# Fitting a nanobody to a DUF5069 protein

The surface covered by this nanobody is built from short helices and their connecting loops, with methionines and aromatic rings bordered by polar and charged side chains. It belongs to a DUF5069 domain-containing protein from Planctomycetota.

Target sequence: MPRRQLRERFEALARTWRNECRFSSSMTEIAMHPAYQQIIGMGRDAVEFLLQELDRQPDHWFWALCAITGEDPVPPEDKGDLAAMAKVWLHWGKEHHYV

Starting nanobody: QVQLVESGGGSVQAGGSLRLSCAASGNTLFVFIMGWFRQAPGKEREGVAALMVPPGTTYYADSVKGRFTVSLDNAKNTVYLQMNSLKPEDTALYYCAAGHSMIPRNILDPSEYNYWGQGTQVTVSA

Modelled complex:
Amino acid sequence: MPRRQLRERFEALARTWRNECRFSSSMTEIAMHPAYQQIIGMGRDAVEFLLQELDRQPDHWFWALCAITGEDPVPPEDKGDLAAMAKVWLHWGKEHHYV
Amino acid sequence: QVQLVESGGGSVQAGGSLRLSCAASGNTLFVFIMGWFRQAPGKEREGVAALMVPPGTTYYADSVKGRFTVSLDNAKNTVYLQMNSLKPEDTALYYCAAGHSMIPRNILDPSEYNYWGQGTQVTVSA
């Protein structure tokens, strides 16, 4: 799939997810949403897009990144701080050549 | 900060049943594992049952498989431990725990967990 079509698919899925989960207080509802699961199903093709979204606006993308990459680079003291968690993942993305 | 409050402990005779509850409050969106642990006098704290919050996969110590069931009510942010066919060796102080790990090495290991309740006593008499 061409990069432009991958980006368009990601953006459509992310928009659907945001519209349907913006008031959710449950991580299960957030992460198990069909659009969120389809982003995970894009695999490593979605990693750059997820990192770009974290840079633009920190959000609950950390489960997706962990599910795709098999990594959890955020130290315990930063868990629960969206801005700190986004910073850690952006640094990880630079080290792994996604950004 | 996450606060955990256990309830449902008590005394029962062997073969009986109890249901423990653990109400979670605070910043729970970054809690990815929840578990039940127990400690009997003179013994180390041990994992009993746990679950991954998404997707809800459950894990059990061998000593309780088939007798205990852990579950989550997302609407109430409450984790339950249904304990059936209780034995005297199940007597212990039972703790609820919550953790931030999305890929735990051993979900029944206490070191995986960041927040703990104060415990609820379960006593099983012969």
């Amino acid at each position: 799939m061409p990069r432009r079509q991958l980006r368009e698919r990601f953006e459509a899925l992310a928009r659907t997810w945001r519209n349907e989960c913006r008031f959710s207080s449950s991580m299960t509802e957030i992460a198990m949403h069909p659009a969120y699961q389809q982003i995970i199903g894009m695999g490593r093709d979605a990693v750059e897009f997820l990192l770009q979204e974290l840079d633009r606006q920190p959000d609950h993308w950390f489960w997706a990144l962990c599910a795709i990459t098999g990594e959890d680079p955020v130290p315990p003291e930063d868990k629960g701080d969206l801005a700190a968690m986004a910073k850690v993942w952006l640094h990880w993305g630079k080290e792994h050549h996604y950004v | 900060q996450v606060q955990l409050v256990e309830s449902g402990g008590g005394s029962v005779q062997a073969g009986g049943s109890l249901r423990l509850s653990c109400a979670a409050s605070g910043n729970t969106l970054f809690v990815f594992i929840m578990g039940w642990f127990r400690q009997a006098p003179g013994k180390e704290r041990e994992g009993v049952a746990a679950l991954m919050v998404p997707p809800g996969t459950t894990y059990y110590a061998d000593s309780v498989k088939g007798r205990f069931t852990v579950s989550l009510d997302n609407a109430k942010n409450t984790v339950y431990l249904q304990m059936n066919s209780l034995k005297p060796e199940d007597t212990a102080l039972y703790y609820c725990a919550a953790g931030h790990s999305m890929i735990p090495r051993n979900i029944l290991d206490p070191s995986e967990y960041n927040y703990w309740g104060q415990g609820t006593q379960v006593t099983v008499s012969a």

Numbering runs sequentially along each chain and follows no antibody scheme. All structures here are computed, and each change in binding is a model's assessment of the interface, not a measurement. Every variant adds nanobody mutations to the best design so far, the current lead.

## CDR1 and its neighboring loops

What do L29Y and I103F do together? In CDR1, L29 rests against target S26, M27 and H60, while I103 in CDR3 meets target C66, G70, E71 and D72.

Result: Predicted affinity falls, and the model cannot place the nanobody reliably. Both mutations replace a branched side chain with a larger ring, which may crowd either site.

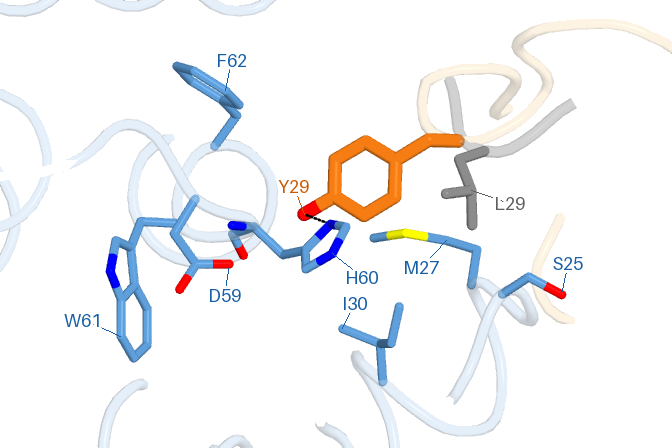
L29Y near target M27, I30 and H60, with the old side chain in gray, the new one in orange and target residues in blue. Only one of the repeated predictions is pictured each time, with dashes for its possible hydrogen bonds; a bond that most other predictions lack is treated as absent in the text.

How does F30M fare alongside I103V? F30 sits among target H60, F62, G80, L82 and M85, and I103 lies by target C66.

Result: This variant is expected to be a weaker binder, with no dependable pose. Methionine lacks the flat ring and valine is shorter than isoleucine, so both sites may be underfilled.

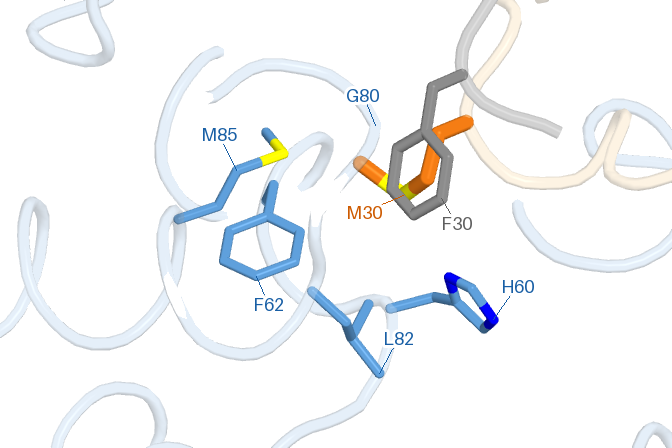
F30M among target H60, F62, G80, L82 and M85.

What about F30L with P54S? F30 occupies the pocket by target L82, and P54 in CDR2 touches target M27, A31, M32 and W63.

Result: The modelled interaction gets weaker and its geometry becomes uncertain. A smaller residue at 30 and a polar one at 54 probably both offer less nonpolar surface.

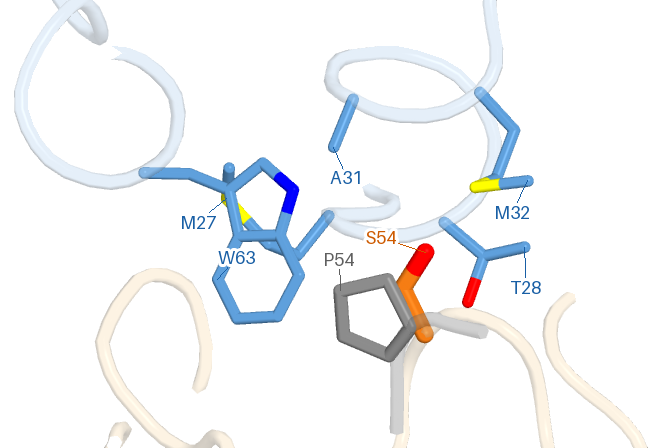
P54S, overlaid on the earlier pose, near target M27, A31, M32 and W63.

What happens at the margins with N27D and M52Y? Nanobody N27 only grazes target G80, and M52 only brushes target W63.

Result: Predicted affinity drops, and no convincing complex emerges. Such light contacts do not explain the loss, though added charge or bulk could disturb the loops.

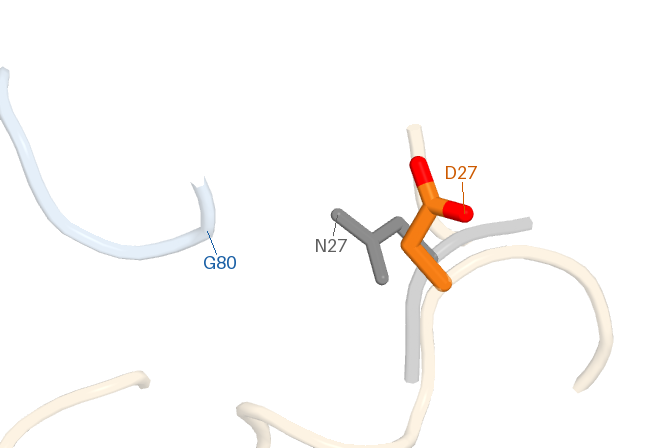
N27D beside target G80.

## The patch around target M27 and W63

How does the patch respond to F32Y and P54I? F32 lies against target M27 and W63, and P54 shares those partners while also reaching target A31 and M32.

Result: Predicted affinity rises sharply, making this the current lead. Y32 keeps the same partners, I54 keeps all but M32, and nanobody V53 now touches target T28. The backbone hydrogen bonds from H100 to target K79 and from M102 to target D72 disappear. Isoleucine may fit the nonpolar patch better or free the loop to settle, but the tyrosine could also deserve credit.

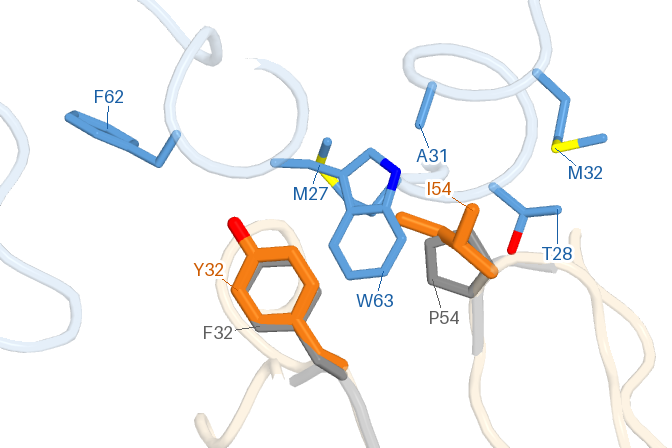
P54I and F32Y near target M27, A31, M32 and W63.

What follows from I54D and I103L? I54 covers target M27, A31 and W63, while I103 contacts target C66, G70 and E71.

Result: The modelled interaction gets much weaker, leaving the pose unresolved. Aspartate is the likelier cause, since burying a charge against nonpolar groups is costly and the swap at 103 is conservative.

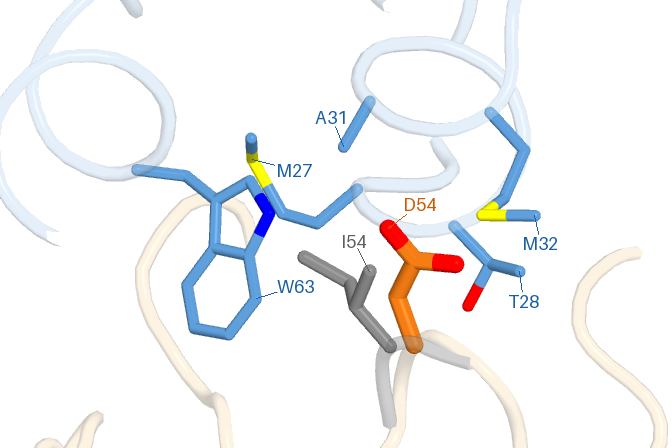
I54D, overlaid on the earlier pose, near target M27, A31 and W63.

## The surface around target H60

What is the effect of L29E with F30W? In the current lead, L29 touches target S25, S26, M27, I30 and H60, and F30 fills the adjoining pocket.

Result: A far weaker binder is expected, and its placement is unreliable. Glutamate brings charge to a partly nonpolar site, while tryptophan may be too large for the pocket.

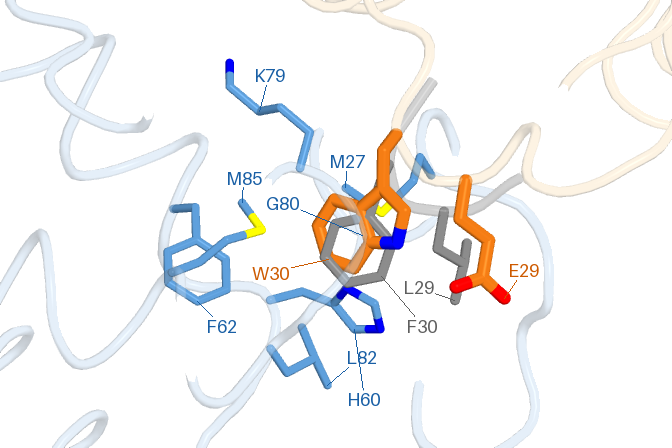
F30W and L29E near target M27, H60, F62, L82 and M85.

And if F30W is paired with P55L? F30 contacts target H60, F62, G80, L82 and M85, and P55 leans on target M32.

Result: Predicted affinity falls. W30 keeps the same partners, but L55 shifts to target W63. M102 regains its bond to target D72, while N27 loses a hydrogen bond to the target's G80 backbone, and V53 and N74 stop packing against target T28. The larger side chains may nudge the nanobody out of position.

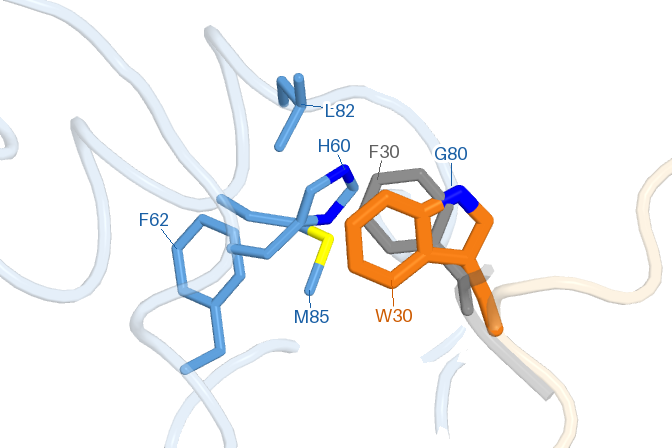
F30W among target H60, F62, G80, L82 and M85.

What comes of combining F30V and Y32W? F30 reaches target L82 and M85, and Y32 rests on target M27 and W63.

Result: The modelled interaction weakens greatly, with no trustworthy pose. Valine may leave a cavity, and tryptophan may crowd its neighbors.

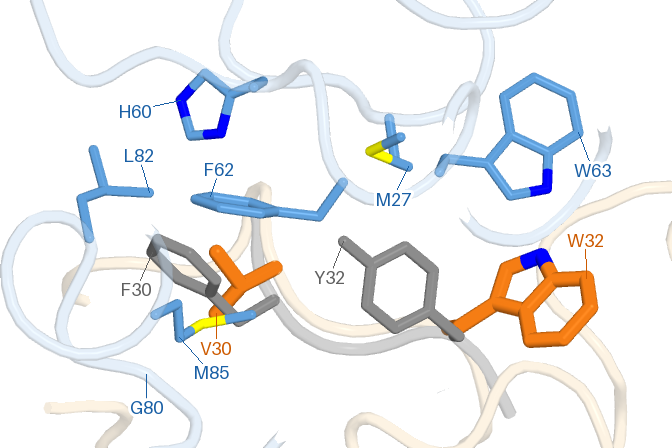
F30V and Y32W near target M27, F62, W63, L82 and M85.

How do N27A and L29Y play out? N27 hydrogen-bonds to the backbone of target G80, and L29 spans target S25, S26, M27, I30 and H60.

Result: Predicted affinity falls steeply. A27 makes no lasting contact. Y29 hydrogen-bonds to the target's S24 backbone but leaves S26 and M27, and CDR3 loses contact with target F62, E71 and D72. The new bond apparently cannot repay these losses.

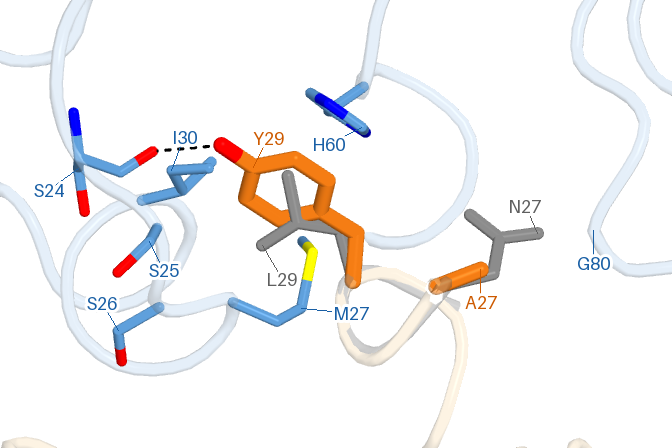
L29Y and N27A near target S24, S25, M27, H60 and G80.

## CDR3 and the rim of the site

What do M52R and I103L bring? M52 is at the fringe of target W63, and I103 touches target C66, G70 and E71.

Result: The variant is expected to be a stronger binder and becomes the current lead. R52 still only skims W63, and L103 keeps C66 and E71 but not G70. The contacts do not explain the gain, and either mutation could be responsible.

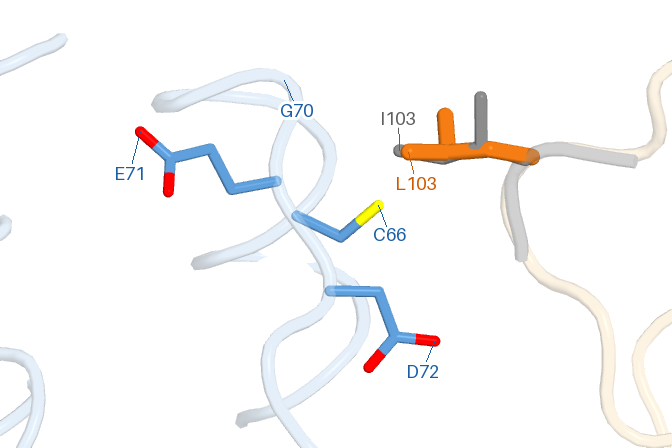
I103L beside target C66, G70, E71 and D72.

Where do T28V and I54M take the design? Nanobody T28 lightly brushes target S25, while I54 now contacts target M27, A31, M32 and W63.

Result: The modelled interaction gets much weaker. V28 remains peripheral, and neither M54 nor P55 touches target M32. Flexible methionine may support the loop less well than branched isoleucine.

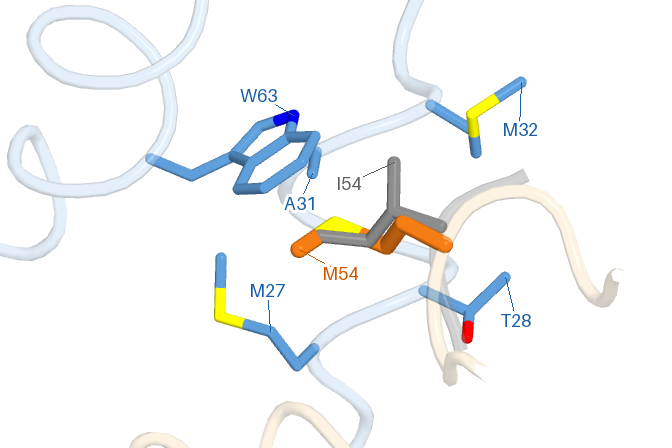
I54M near target M27, A31, M32 and W63.

What if F30L is combined with Y32E? F30 sits in the pocket by target L82, and Y32 lies against target M27 and W63.

Result: Predicted affinity plunges, and the model settles on no clear pose. Removing both rings and putting a charge beside target W63 probably undermines the nonpolar center.

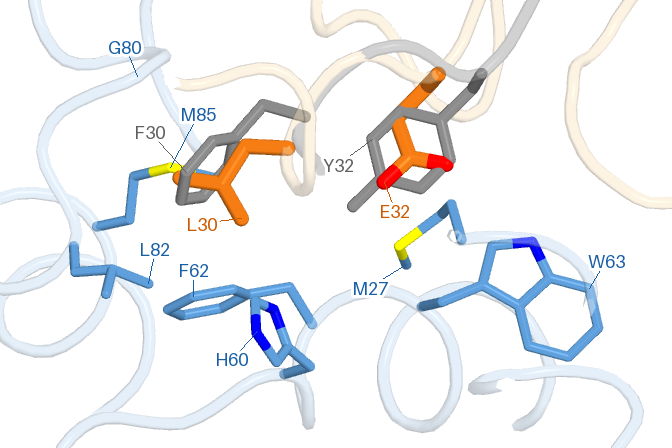
F30L and Y32E near target M27, F62, W63, L82 and M85.

How do R52M and L103N compare with the current lead? R52 has only a glancing contact with target W63, and L103 rests on target C66 and E71.

Result: This is expected to be a much weaker binder. Neither new residue holds a stable contact, and M102 no longer packs against target D72. Because an earlier lead tolerated M52, the polar asparagine is the stronger suspect.

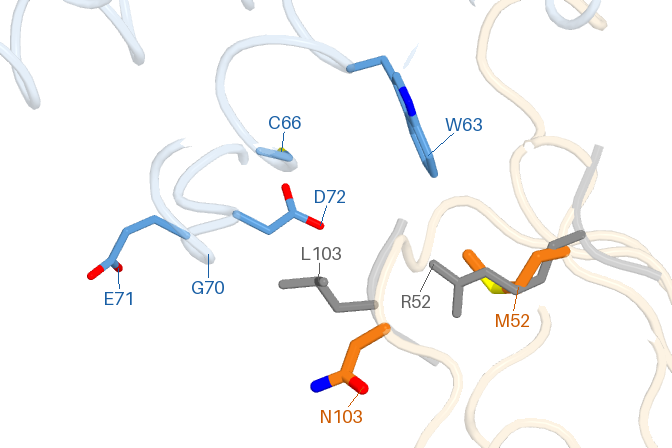
L103N and R52M near target W63, C66, E71 and D72.

What changes with T28I and H100L? Nanobody T28 grazes target S25, and H100 lies along target K79.

Result: Predicted affinity rises, and both mutations join the current lead. I28 stays peripheral and L100 keeps the K79 contact. M102 recovers its backbone bond to target D72, which L103 now touches too, although F30 loses target F62. Leucine may suit the hydrocarbon stem of lysine, but its effect cannot be separated from that of I28.

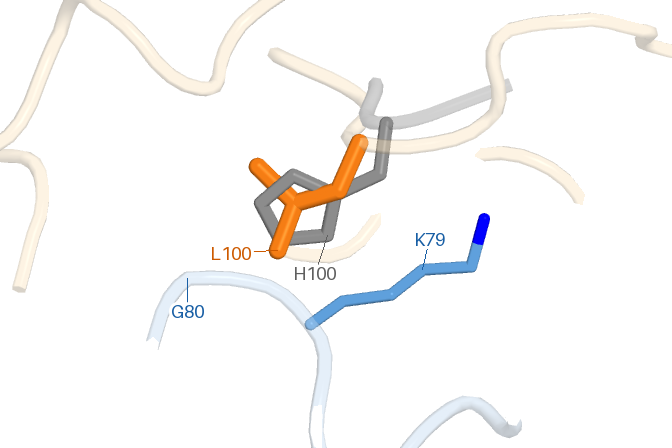
H100L beside target K79 and G80.

## The nonpolar center

What do hydroxyl groups do, as in F30Y and I54T? F30 contacts target H60, G80, L82 and M85, and I54 covers target M27, A31 and W63.

Result: The modelled interaction gets weaker. Y30 hydrogen-bonds to target H60 and gains M27 and F62, but leaves L82. T54 hydrogen-bonds to target T28 and gains M32, but leaves M27 and A31, while P55 loses target M32. The new bonds seem to be worth less than the packing they replace.

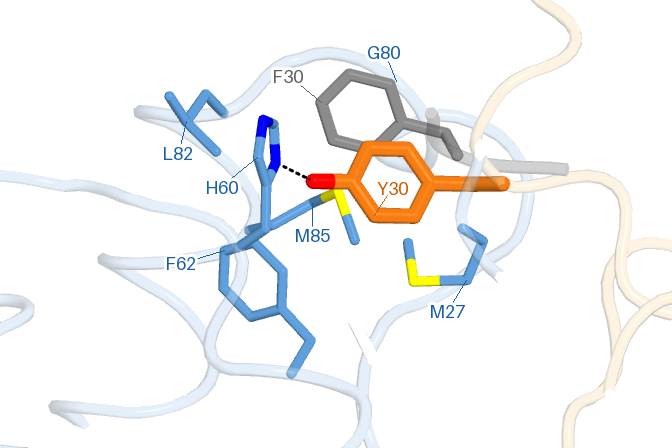
F30Y among target M27, H60, F62, L82 and M85.

How about I54L with L100Q? I54 rests on target M27, A31 and W63, and L100 on target K79.

Result: A weaker binder is expected. Both residues keep their partners, and Q100 adds a backbone hydrogen bond to target K79. However, P55 leaves target M32, and hydrogen bonds from V53 to target T28 and from N74 to target S26 vanish. Leucine's different branching may shift CDR2, though glutamine could also contribute.

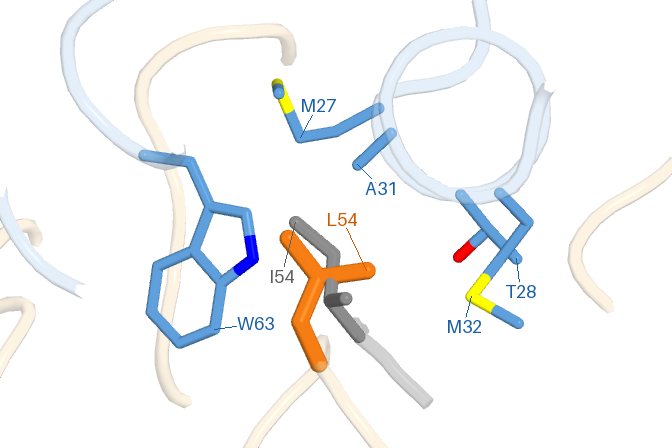
I54L near target M27, T28, A31, M32 and W63.

What happens with L29W and M102Y? L29 spans target S25, S26, M27, I30 and H60. M102 touches target F62, W63, C66 and D72, and also bonds to D72 through its backbone.

Result: Predicted affinity falls a long way. W29 trades target S26 and M27 for S24. Y102 keeps C66 and the backbone bond and adds target A67, but abandons F62 and W63. F30 also loses target H60, and I54 loses target M27. The rings probably fit poorly where slimmer side chains nestled.

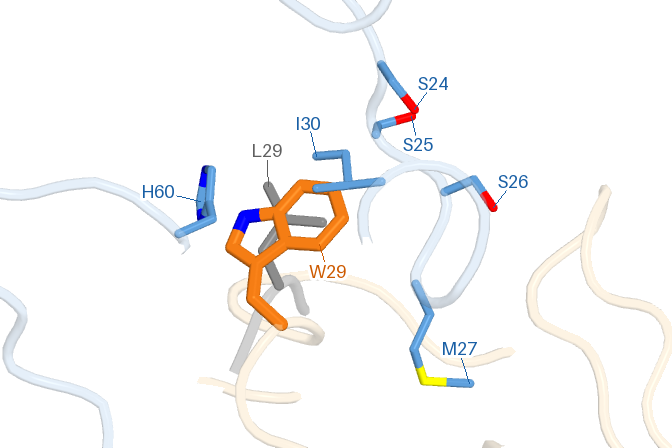
L29W near target S24, S25, M27, I30 and H60.

## What this target wants

The best design carries T28I, F32Y, M52R, P54I, H100L and I103L. It has a confidently modelled interface and is predicted to bind far more strongly than the start.

Final nanobody: QVQLVESGGGSVQAGGSLRLSCAASGNILFVYIMGWFRQAPGKEREGVAALRVIPGTTYYADSVKGRFTVSLDNAKNTVYLQMNSLKPEDTALYYCAAGLSMLPRNILDPSEYNYWGQGTQVTVSA

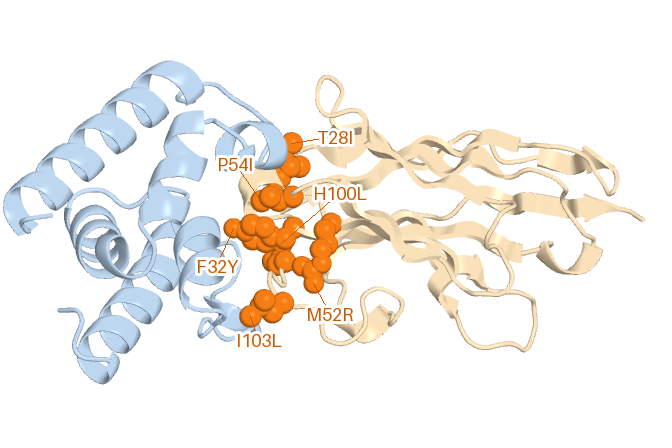
The final complex, with the target in pale blue, the nanobody in pale orange and mutated side chains as orange spheres.

The predictions favor closely fitted, mostly nonpolar side chains, although paired mutations leave individual contributions uncertain. In CDR1, that means leucine at 29 against target M27, I30 and H60, and phenylalanine at 30 in the pocket by target L82 and M85. Tyrosine at 32 and isoleucine at 54 cover target M27 and W63, with proline at 55 against target M32.

In CDR3, the favored set is leucine at 100 along target K79, methionine at 102 reaching target F62 and W63, and leucine at 103 by target C66. Hydrogen bonds from V53, N74, N77 and M102 to target S25, S26, T28 and D72 secure the edges.

The predictions argue against acidic residues at 29, 32 or 54, rings at 29 or 102, a polar residue at 103, and replacing F30 or I54 even with close relatives. On this surface, they discourage giving up nonpolar packing to gain a hydrogen bond.